Side-chain choices for a nanobody against Migration and invasion enhancer 1

This site on Migration and invasion enhancer 1, from Cyclorrhapha, poses a mixed chemical problem. A helix presents leucines and alanine among glutamines and arginine, while the neighboring strands offer backbone groups flanked by charges of both signs. A binder has to cover the nonpolar patches without leaving buried polar groups unpaired.

Nothing here has been assayed: the structures and all effects on binding are a model's predictions.

Target sequence: MVKVEVEYCGTCNFSGQCQLLRQFLLASNPDLEVSCRQGRRGSFEVAIDGQLVHSKLSSLAFPQHASVLDQVQRAQRGESVNTVREEPIKDCILM

Starting nanobody: QVQLQESGGGLVQPGGSLRLSCAASGYTHSTGPSNWVRQAPGEGREWVSGILNEDGSTYYADSVKGRFTIARDNVKNTLYLLMDSLKSDDTAVYYCAREYETDDPGYYRAYWGQGTQVTVSS

The predicted pose of the binder on its target:
């Protein structure tokens, strides 16, 4: 059973971001356990089976949800996990 | 173990409406977020909508915003998806996925039903 742990900044209101990632992962994968836990200021740190795959404290960005799922699926196959792709840090962009 | 039963699917014309239901039974520690997920033929599963246990906030995929409404009845332990303005692209098997806390505190996993078929065709 692959376990995903997300540490997020509660005072930054990142709980919603964590809930969205958890919903995405669990909707995509039935054999997964996900935790959202309050922690350090500015954090949004994603670990898969104890291996850190994303750090907002380091990168200043949120992770791409699809990239986190790719690493979950690697872990489920018994493969090593890697750092996930990041969402760009952007000003408002009109489409 | 938690068992989920979907119902309410069927054949409907474009522009029509359906209400899906998902009844939960069996062992449960607590209610976590609940979701609807769909799978069209030959495709992967697509998240449709979710409702958070904490404050009842609802969330929708962009493809269904303004057309679908998620709701729950905690007394009956039932999750609903009200689907309006249905399009052919909505044809899929719809699954209910409900999150429950595991024996590891703070960890959640999802339980899935068997699915109910929704077909939108003229």
């Amino acid at each position: 059973m692959v376990k995903v742990e997300v540490e997020y900044c509660g005072t930054c209101n990142f709980s919603g971001q964590c809930q969205l990632l958890r919903q995405f992962l669990l909707a995509s994968n039935p054999d997964l356990e996900v935790s959202c836990r309050q922690g350090r200021r500015g954090s949004f740190e994603v670990a898969i089976d104890g291996q850190l795959v994303h750090s907002k404290l380091s990168s200043l960005a949120f992770p791409q949800h699809a990239s986190v799922l790719d690493q979950v699926q690697r872990a489920q196959r018994g493969e090593s996990v890697n750092t996930v792709r990041e969402e760009p840090i952007k000003d408002c962009i009109l489409m | 173990q938690v068992q989920l039963q979907e119902s309410g699917g069927g054949l409907v014309q474009p522009g029509g409406s359906l209400r899906l239901s998902c009844a939960a039974s069996g062992y449960t520690h607590s209610t976590g977020p609940s979701n609807w997920v769909r799978q069209a033929p030959g495709e992967g599963r697509e998240w449709v909508s979710g409702i958070l246990n904490e404050d009842g906030s609802t969330y929708y995929a962009d493809s269904v915003k303004g057309r679908f409404t998620i709701a729950r009845d905690n007394v009956k332990n039932t999750l609903y998806l009200l689907m309006d303005s249905l399009k052919s692209d909505d044809t899929a098997v719809y699954y209910c996925a409900r999150e429950y806390e595991t024996d590891d505190p703070g960890y959640y996993r999802a339980y899935w039903g068997q699915g109910t078929q929704v077909t939108v065709s003229s």

Numbering is sequential along each chain and follows no antibody scheme. Every substitution is in the binder, and each candidate is built on the best design so far and compared with it.

1. Glutamate 99 to glycine and alanine 110 to valine both fall in CDR3. Glu99 forms a salt bridge with target Arg22 and lies against Leu26, which Ala110 grazes. The calculation disfavors the pair. No reliable binding arrangement emerges, so blaming the missing carboxylate is only an inference.

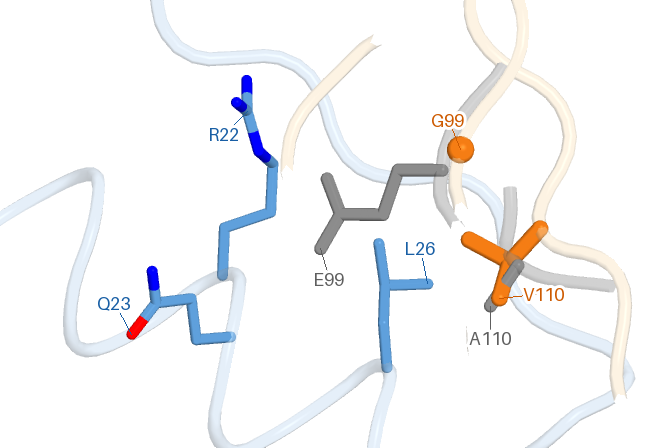
Glutamate 99 to glycine and alanine 110 to valine, overlaid on the earlier pose near target Arg22 and Leu26, with old side chains gray, new ones orange and target residues blue. Throughout, dashed lines are the polar contacts of just the one model drawn; some don't hold up in repeat predictions, and the text doesn't count them.

2. Asparagine 35 to tyrosine in CDR1 comes with tyrosine 107 to valine in CDR3. Asn35 hardly reaches target Gln23, while Tyr107 covers target Lys3 and Glu33 through Ser35 and hydrogen bonds to Glu5. By the model, this candidate is more likely to bind, and it becomes the best design so far. Tyr35 rests against target Gln23, which gains a hydrogen bond from binder Trp47. Val107 keeps contact with target Glu33, but binder Asp104 loses its salt bridge to Lys3. Better helix coverage may outweigh the strand losses, though neither substitution is tested alone.

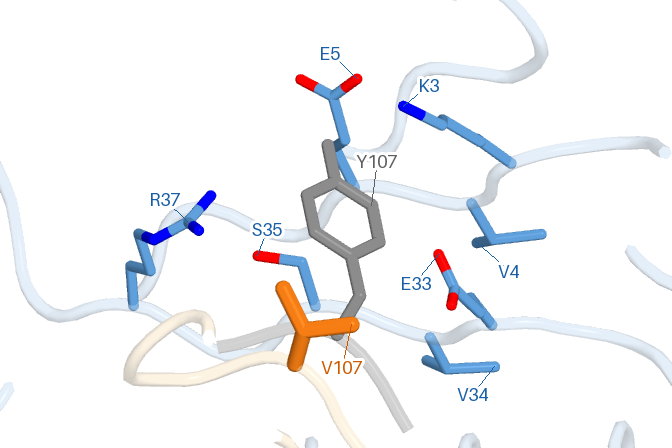
Tyrosine 107 to valine, beside target Lys3, Glu5, Glu33 and Ser35.

3. Glycine 50 to asparagine in CDR2 accompanies tyrosine 108 to isoleucine in CDR3. Gly50 skims target Gln23; Tyr108 leans on target Arg22 and pairs its backbone with Val34. The candidate is disfavored by the calculation. The nanobody docks differently, with Asn50 hydrogen bonding to target Asn13 and the Ile108 backbone to target Gln19 and Cys36. Crowding at 50 or loss of the ring could explain the shift.

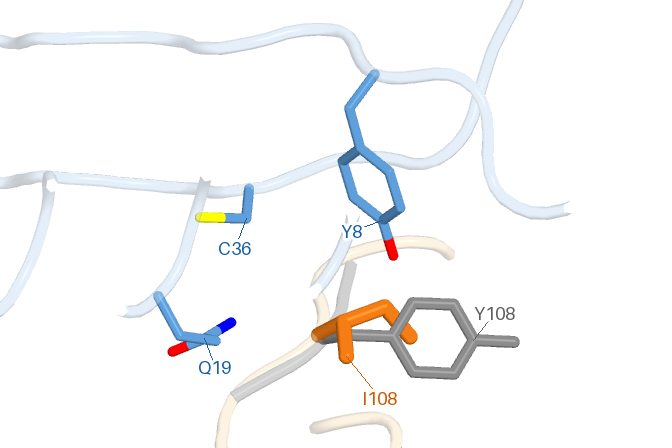
Tyrosine 108 to isoleucine near target Tyr8, Gln19 and Cys36, with the old binder overlaid on the new pose.

4. Proline 105 to tyrosine and glycine 106 to lysine alter CDR3 residues whose backbones hydrogen bond to target Arg37 and Cys36, respectively. The model rates binding as less likely. Neither new residue holds a lasting contact, perhaps because proline's rigidity and glycine's unusual backbone angles help the loop meet the strand.

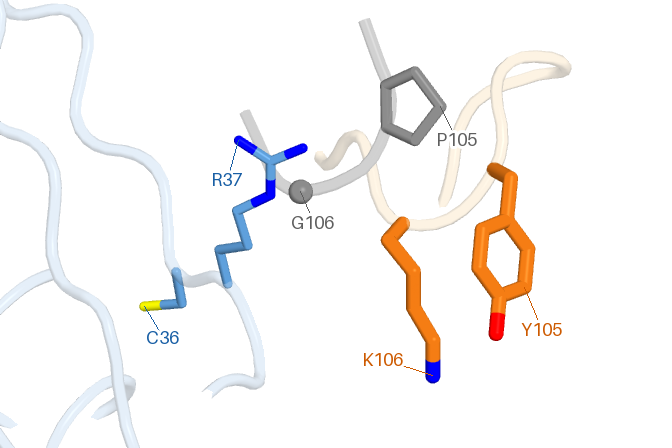
Proline 105 to tyrosine and glycine 106 to lysine, with target Cys36 and Arg37.

5. Tyrosine 35 to asparagine is combined with leucine 52 to methionine in CDR2. Tyr35 contacts target Gln23, and Leu52 sits against target Gly16, Gln19 and Leu20. This candidate is far less likely to bind, by the model. It cannot be placed with confidence, possibly because two supports on the helix change at once.

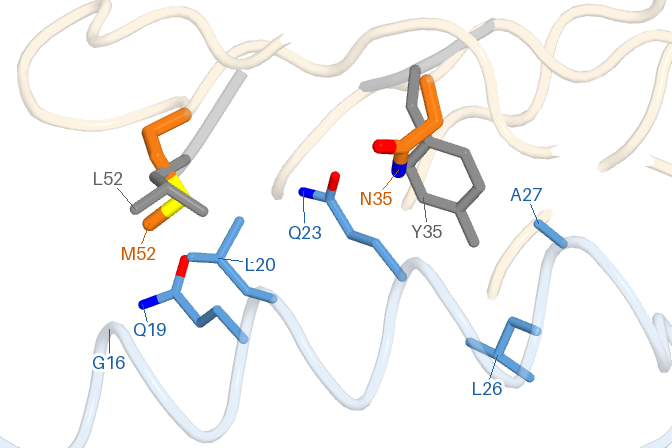
Tyrosine 35 to asparagine and leucine 52 to methionine, overlaid on the earlier pose by target Gln19, Leu20 and Gln23.

6. Glycine 50 to histidine adds a ring where the binder only brushes target Gln23. The calculation strongly disfavors it and settles on no dependable complex. Together with candidate 3, this suggests there is little room for a side chain here.

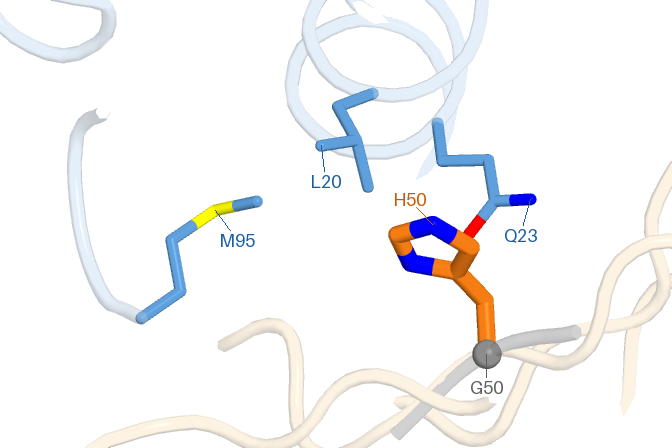
Glycine 50 to histidine, overlaid on the earlier pose near target Leu20, Gln23 and Met95.

7. Proline 33 to alanine in CDR1 joins glutamate 54 to aspartate in CDR2. Pro33 lightly touches target Gln19, Arg22 and Gln23, and Glu54 hydrogen bonds to target Ser15. The calculation favors the pair, and both carry forward. Ala33 settles against target Gln23 and binder Tyr35 now reaches Ala27, while the shorter Asp54 has no stable partner on the target. A closer fit of CDR1 may repay the lost hydrogen bond, but the two effects cannot be separated.

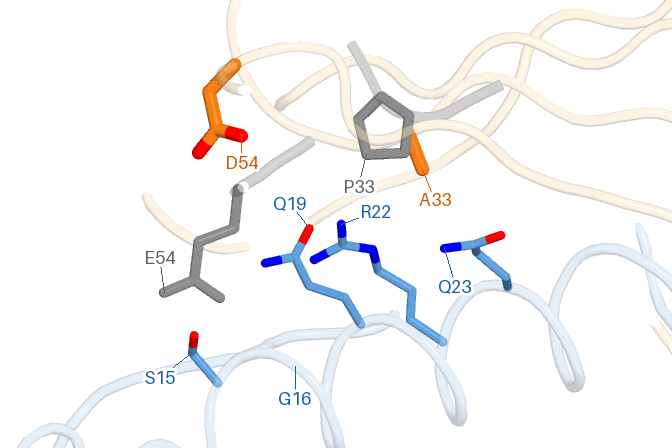
Proline 33 to alanine and glutamate 54 to aspartate, with target Ser15, Gln19, Arg22 and Gln23.

8. Tyrosine 35 to asparagine and leucine 52 to methionine recur on this background, where Tyr35 covers target Gln23 and Ala27 and Leu52 meets target Gln19. By the model, binding is less likely. Met52 keeps its contact, and Asn35 touches Ala27 and hydrogen bonds to Gln23, but binder Trp47 loses its own bond to that glutamine. The small amide may be a poor replacement for the ring.

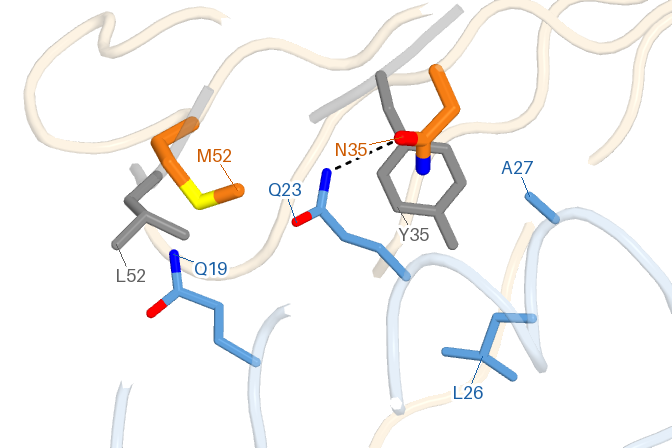
Tyrosine 35 to asparagine and leucine 52 to methionine, facing target Gln19, Gln23 and Ala27.

9. Glutamate 99 to glutamine and threonine 102 to tyrosine change CDR3. Glu99 pairs with target Arg22 and touches Leu26; Thr102 grazes target Glu33. The result is strongly disfavored by the calculation, with no trustworthy pose. As in candidate 1, the charge facing Arg22 is gone, although the bulky tyrosine could also be responsible.

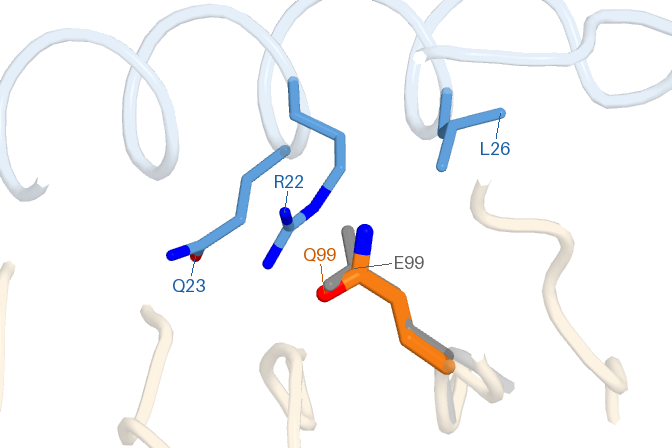
Glutamate 99 to glutamine, overlaid on the earlier pose beside target Arg22 and Leu26.

10. Tyrosine 35 to valine replaces only the ring lying over target Gln23 and Ala27. The model finds this candidate less likely to bind. Valine touches both residues, yet binder Trp47 loses its hydrogen bond to Gln23 and binder Leu52 leaves target Gln19. Tyrosine therefore seems to help position its neighbors as well as fill space.

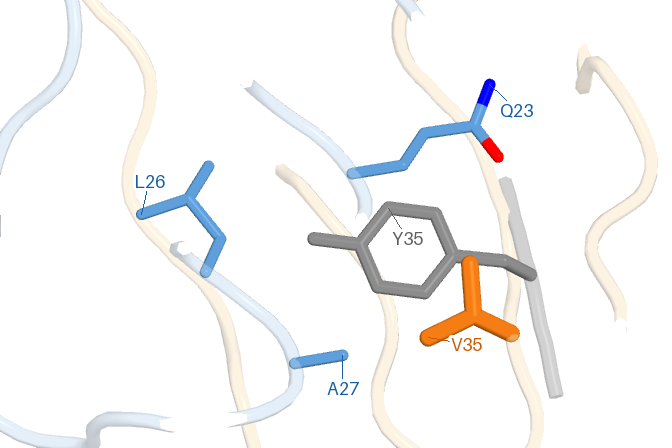
Tyrosine 35 to valine, with target Gln23, Leu26 and Ala27.

11. Glycine 32 to glutamine enlarges a CDR1 residue in faint contact with target Gln19 and Arg22. The calculation disfavors it. Gln32 finds no steady partner, binder Trp47 loses its bond to target Gln23, and binder Tyr59 comes off target Leu20. Glycine may permit a loop shape that seats these residues.

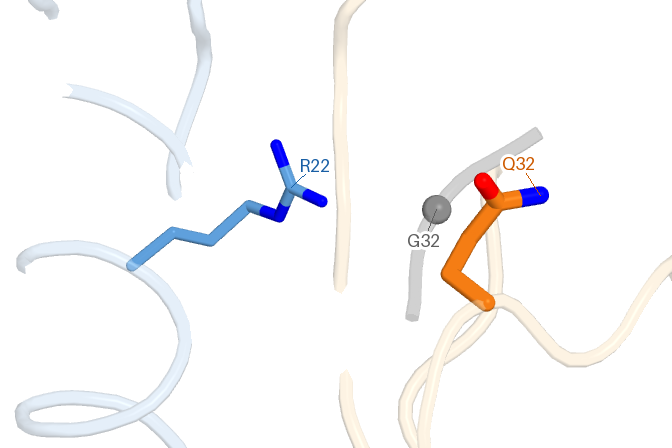
Glycine 32 to glutamine, near target Arg22.

12. Aspartate 104 to threonine changes a CDR3 residue that now forms a salt bridge with target Arg37. Binding becomes less likely, by the model. Thr104 makes no persistent contact and nothing else changes at the interface, which points to the lost charge pair as the cause.

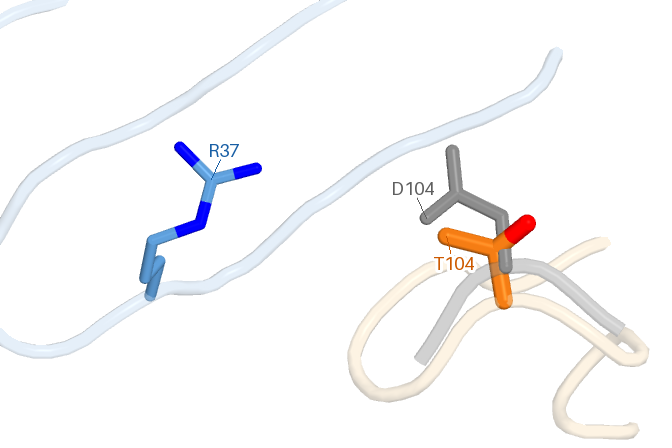
Aspartate 104 to threonine, near target Arg37.

13. Proline 105 to glutamine comes with valine 107 to leucine. The Pro105 backbone bonds to target Arg37, and Val107 lies on target Glu33 and Ser35. The calculation disfavors this candidate by a wide margin. The backbone bond survives and Leu107 adds target Lys3 and Val34, but binder Tyr35 loses target Ala27. These contacts do not readily explain so large a drop.

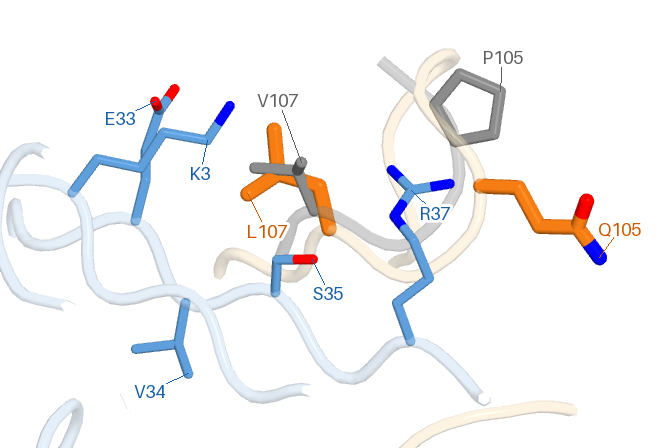
Proline 105 to glutamine and valine 107 to leucine, with target Lys3, Glu33, Ser35 and Arg37.

14. Valine 107 to threonine swaps a methyl for a hydroxyl over target Glu33 and Ser35. The candidate is more likely to bind, by the model, and becomes the best design so far. Thr107 retains both contacts and hydrogen bonds to target Arg37, while binder Asp104 adds a salt bridge to target Lys3. Threonine probably suits this charged surface because it adds polarity while keeping valine's branched shape.

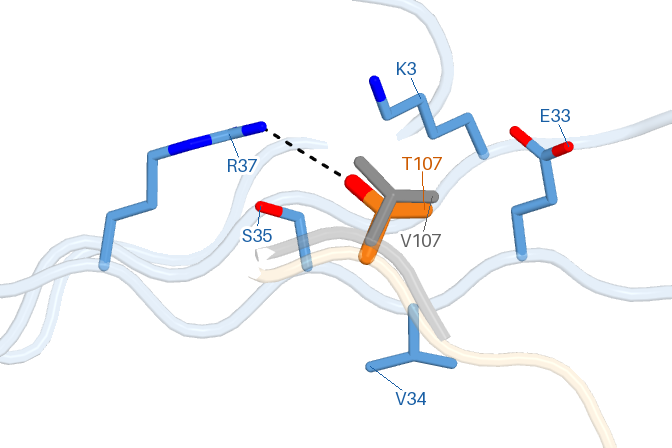
Valine 107 to threonine, among target Lys3, Glu33, Ser35 and Arg37.

15. Tyrosine 35 to histidine is paired with arginine 109 to isoleucine in CDR3. Tyr35 covers target Gln23 and Ala27, and Arg109 lies along target Met1 and Glu33. The model makes binding far less likely. His35 keeps both contacts and Ile109 keeps only Glu33. Binder Trp47 loses its Gln23 bond and Ala27 contact, and binder Leu52 leaves target Gln19, suggesting a loosened helix interface that either substitution might cause.

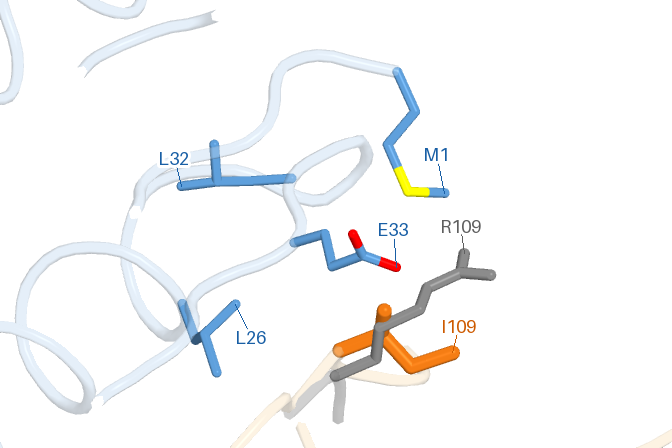
Arginine 109 to isoleucine, with target Met1, Leu32 and Glu33.

16. Arginine 109 to tryptophan changes just the residue against target Met1 and Glu33. It is heavily disfavored by the calculation, and no reliable placement results. A flexible, positive side chain plausibly fits beside target Asp31 and Glu33 better than a hydrophobic one, consistent with candidate 15.

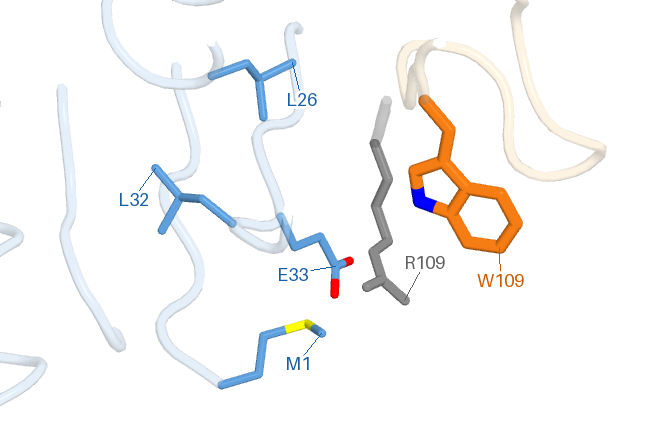
Arginine 109 to tryptophan, overlaid on the earlier pose by target Met1, Leu32 and Glu33.

17. Aspartate 104 to asparagine accompanies threonine 107 to leucine. Asp104 bridges target Lys3 and Arg37; Thr107 bonds to that arginine and touches target Glu33 and Ser35. By the model, the candidate is much less likely to bind. Asn104 disengages, Leu107 packs against the strands without a hydrogen bond, and binder Pro105 loses its bond to Arg37. Dismantling the polar network around that arginine is the likely cost.

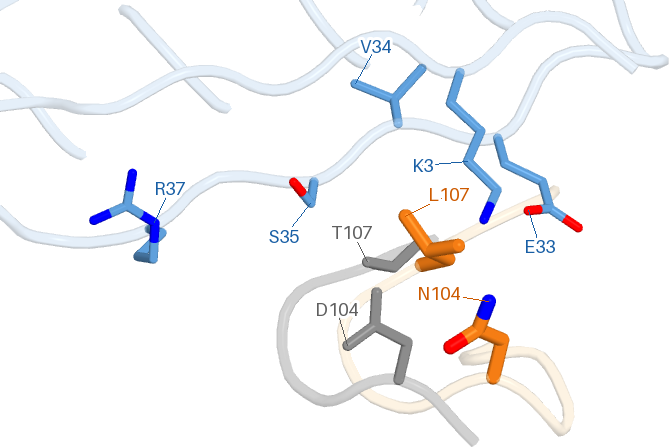
Aspartate 104 to asparagine and threonine 107 to leucine, with target Lys3, Glu33, Ser35 and Arg37.

18. Proline 105 to serine joins tyrosine 108 to histidine. Pro105 bonds through its backbone to target Arg37, while Tyr108 contacts target Arg22 and Val34. The calculation strongly disfavors the combination. His108 preserves those contacts, but Ser105 only skims the strand, binder Asp104 loses Arg37, and binder Tyr35 and Trp47 lose target Ala27. A looser loop could be responsible, though Pro105 is never replaced alone.

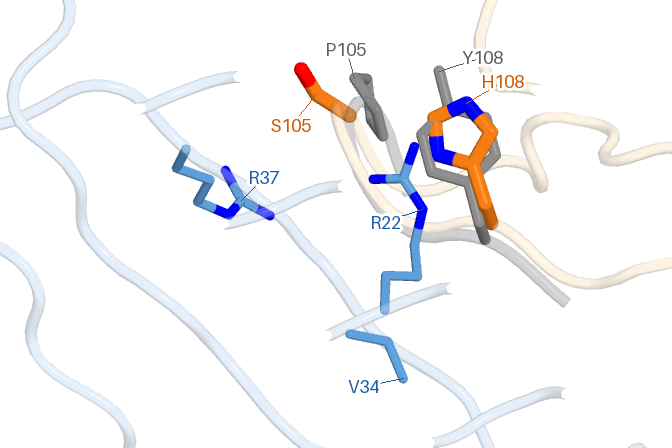
Proline 105 to serine and tyrosine 108 to histidine, with target Arg22, Val34 and Arg37.

19. Histidine 29 to serine in CDR1 comes with tyrosine 59 to threonine in CDR2. His29 has no regular contact with the target, and Tyr59 rests on target Leu20. The calculation favors this candidate, and both substitutions are kept. Thr59 still meets Leu20 and Ser29 stays out of the interface, so the contacts leave the gain unexplained.

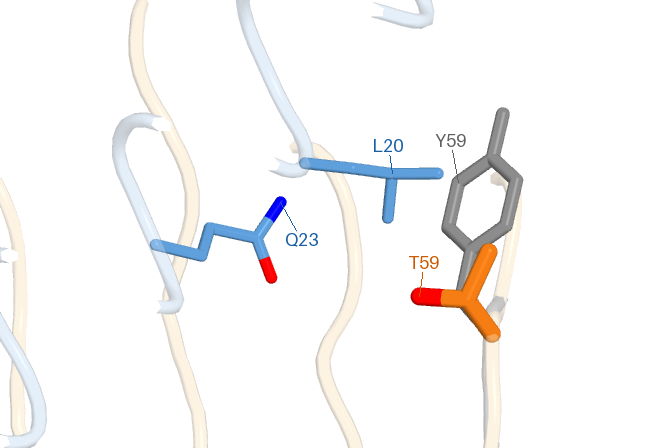
Tyrosine 59 to threonine, beside target Leu20 and Gln23.

Candidate 19 is the best design overall, with a confidently predicted interface, and by the model it is far more likely to bind than the start. It carries Ser29, Ala33, Tyr35, Asp54, Thr59 and Thr107.

Final sequence: QVQLQESGGGLVQPGGSLRLSCAASGYTSSTGASYWVRQAPGEGREWVSGILNDDGSTTYADSVKGRFTIARDNVKNTLYLLMDSLKSDDTAVYYCAREYETDDPGTYRAYWGQGTQVTVSS

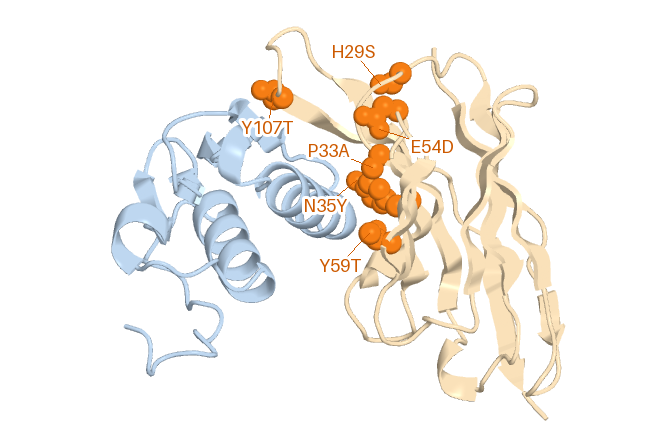
The final complex, with the target pale blue, the binder pale orange and side chains that differ from the start as orange spheres.

Along the target helix, the predictions favor close packing around Gln23 and Ala27. Binder Tyr35 and framework Trp47 cover both, with Trp47 also hydrogen bonding to the glutamine, and the small Ala33 and framework Val37 and Trp112 fill out the patch. Binder Leu52 and Thr59 meet target Gln19 and Leu20. Target Arg22 is served by an acid at binder position 99 and an aromatic ring at 108, although the evidence for each comes from paired substitutions.

Along the strands, the predictions favor backbone pairing backed by polar side chains. Binder Gly106 and Tyr108 pair with target Cys36 and Val34. An acid at binder position 104 bridges target Lys3 and Arg37, while binder Pro105 and a compact hydroxyl-bearing residue at 107 also engage that arginine. Binder position 109 does best as arginine among the residues tried.

The calculations argue against removing the binder's charges at 99, 104 or 109, enlarging Gly32 or Gly50, shrinking Tyr35, or disturbing Pro105 and Gly106. Bulk alone is a poor guide: both candidates with leucine at 107 touch more of the strands' residues through packing at that position, yet both are predicted to be far less likely to bind.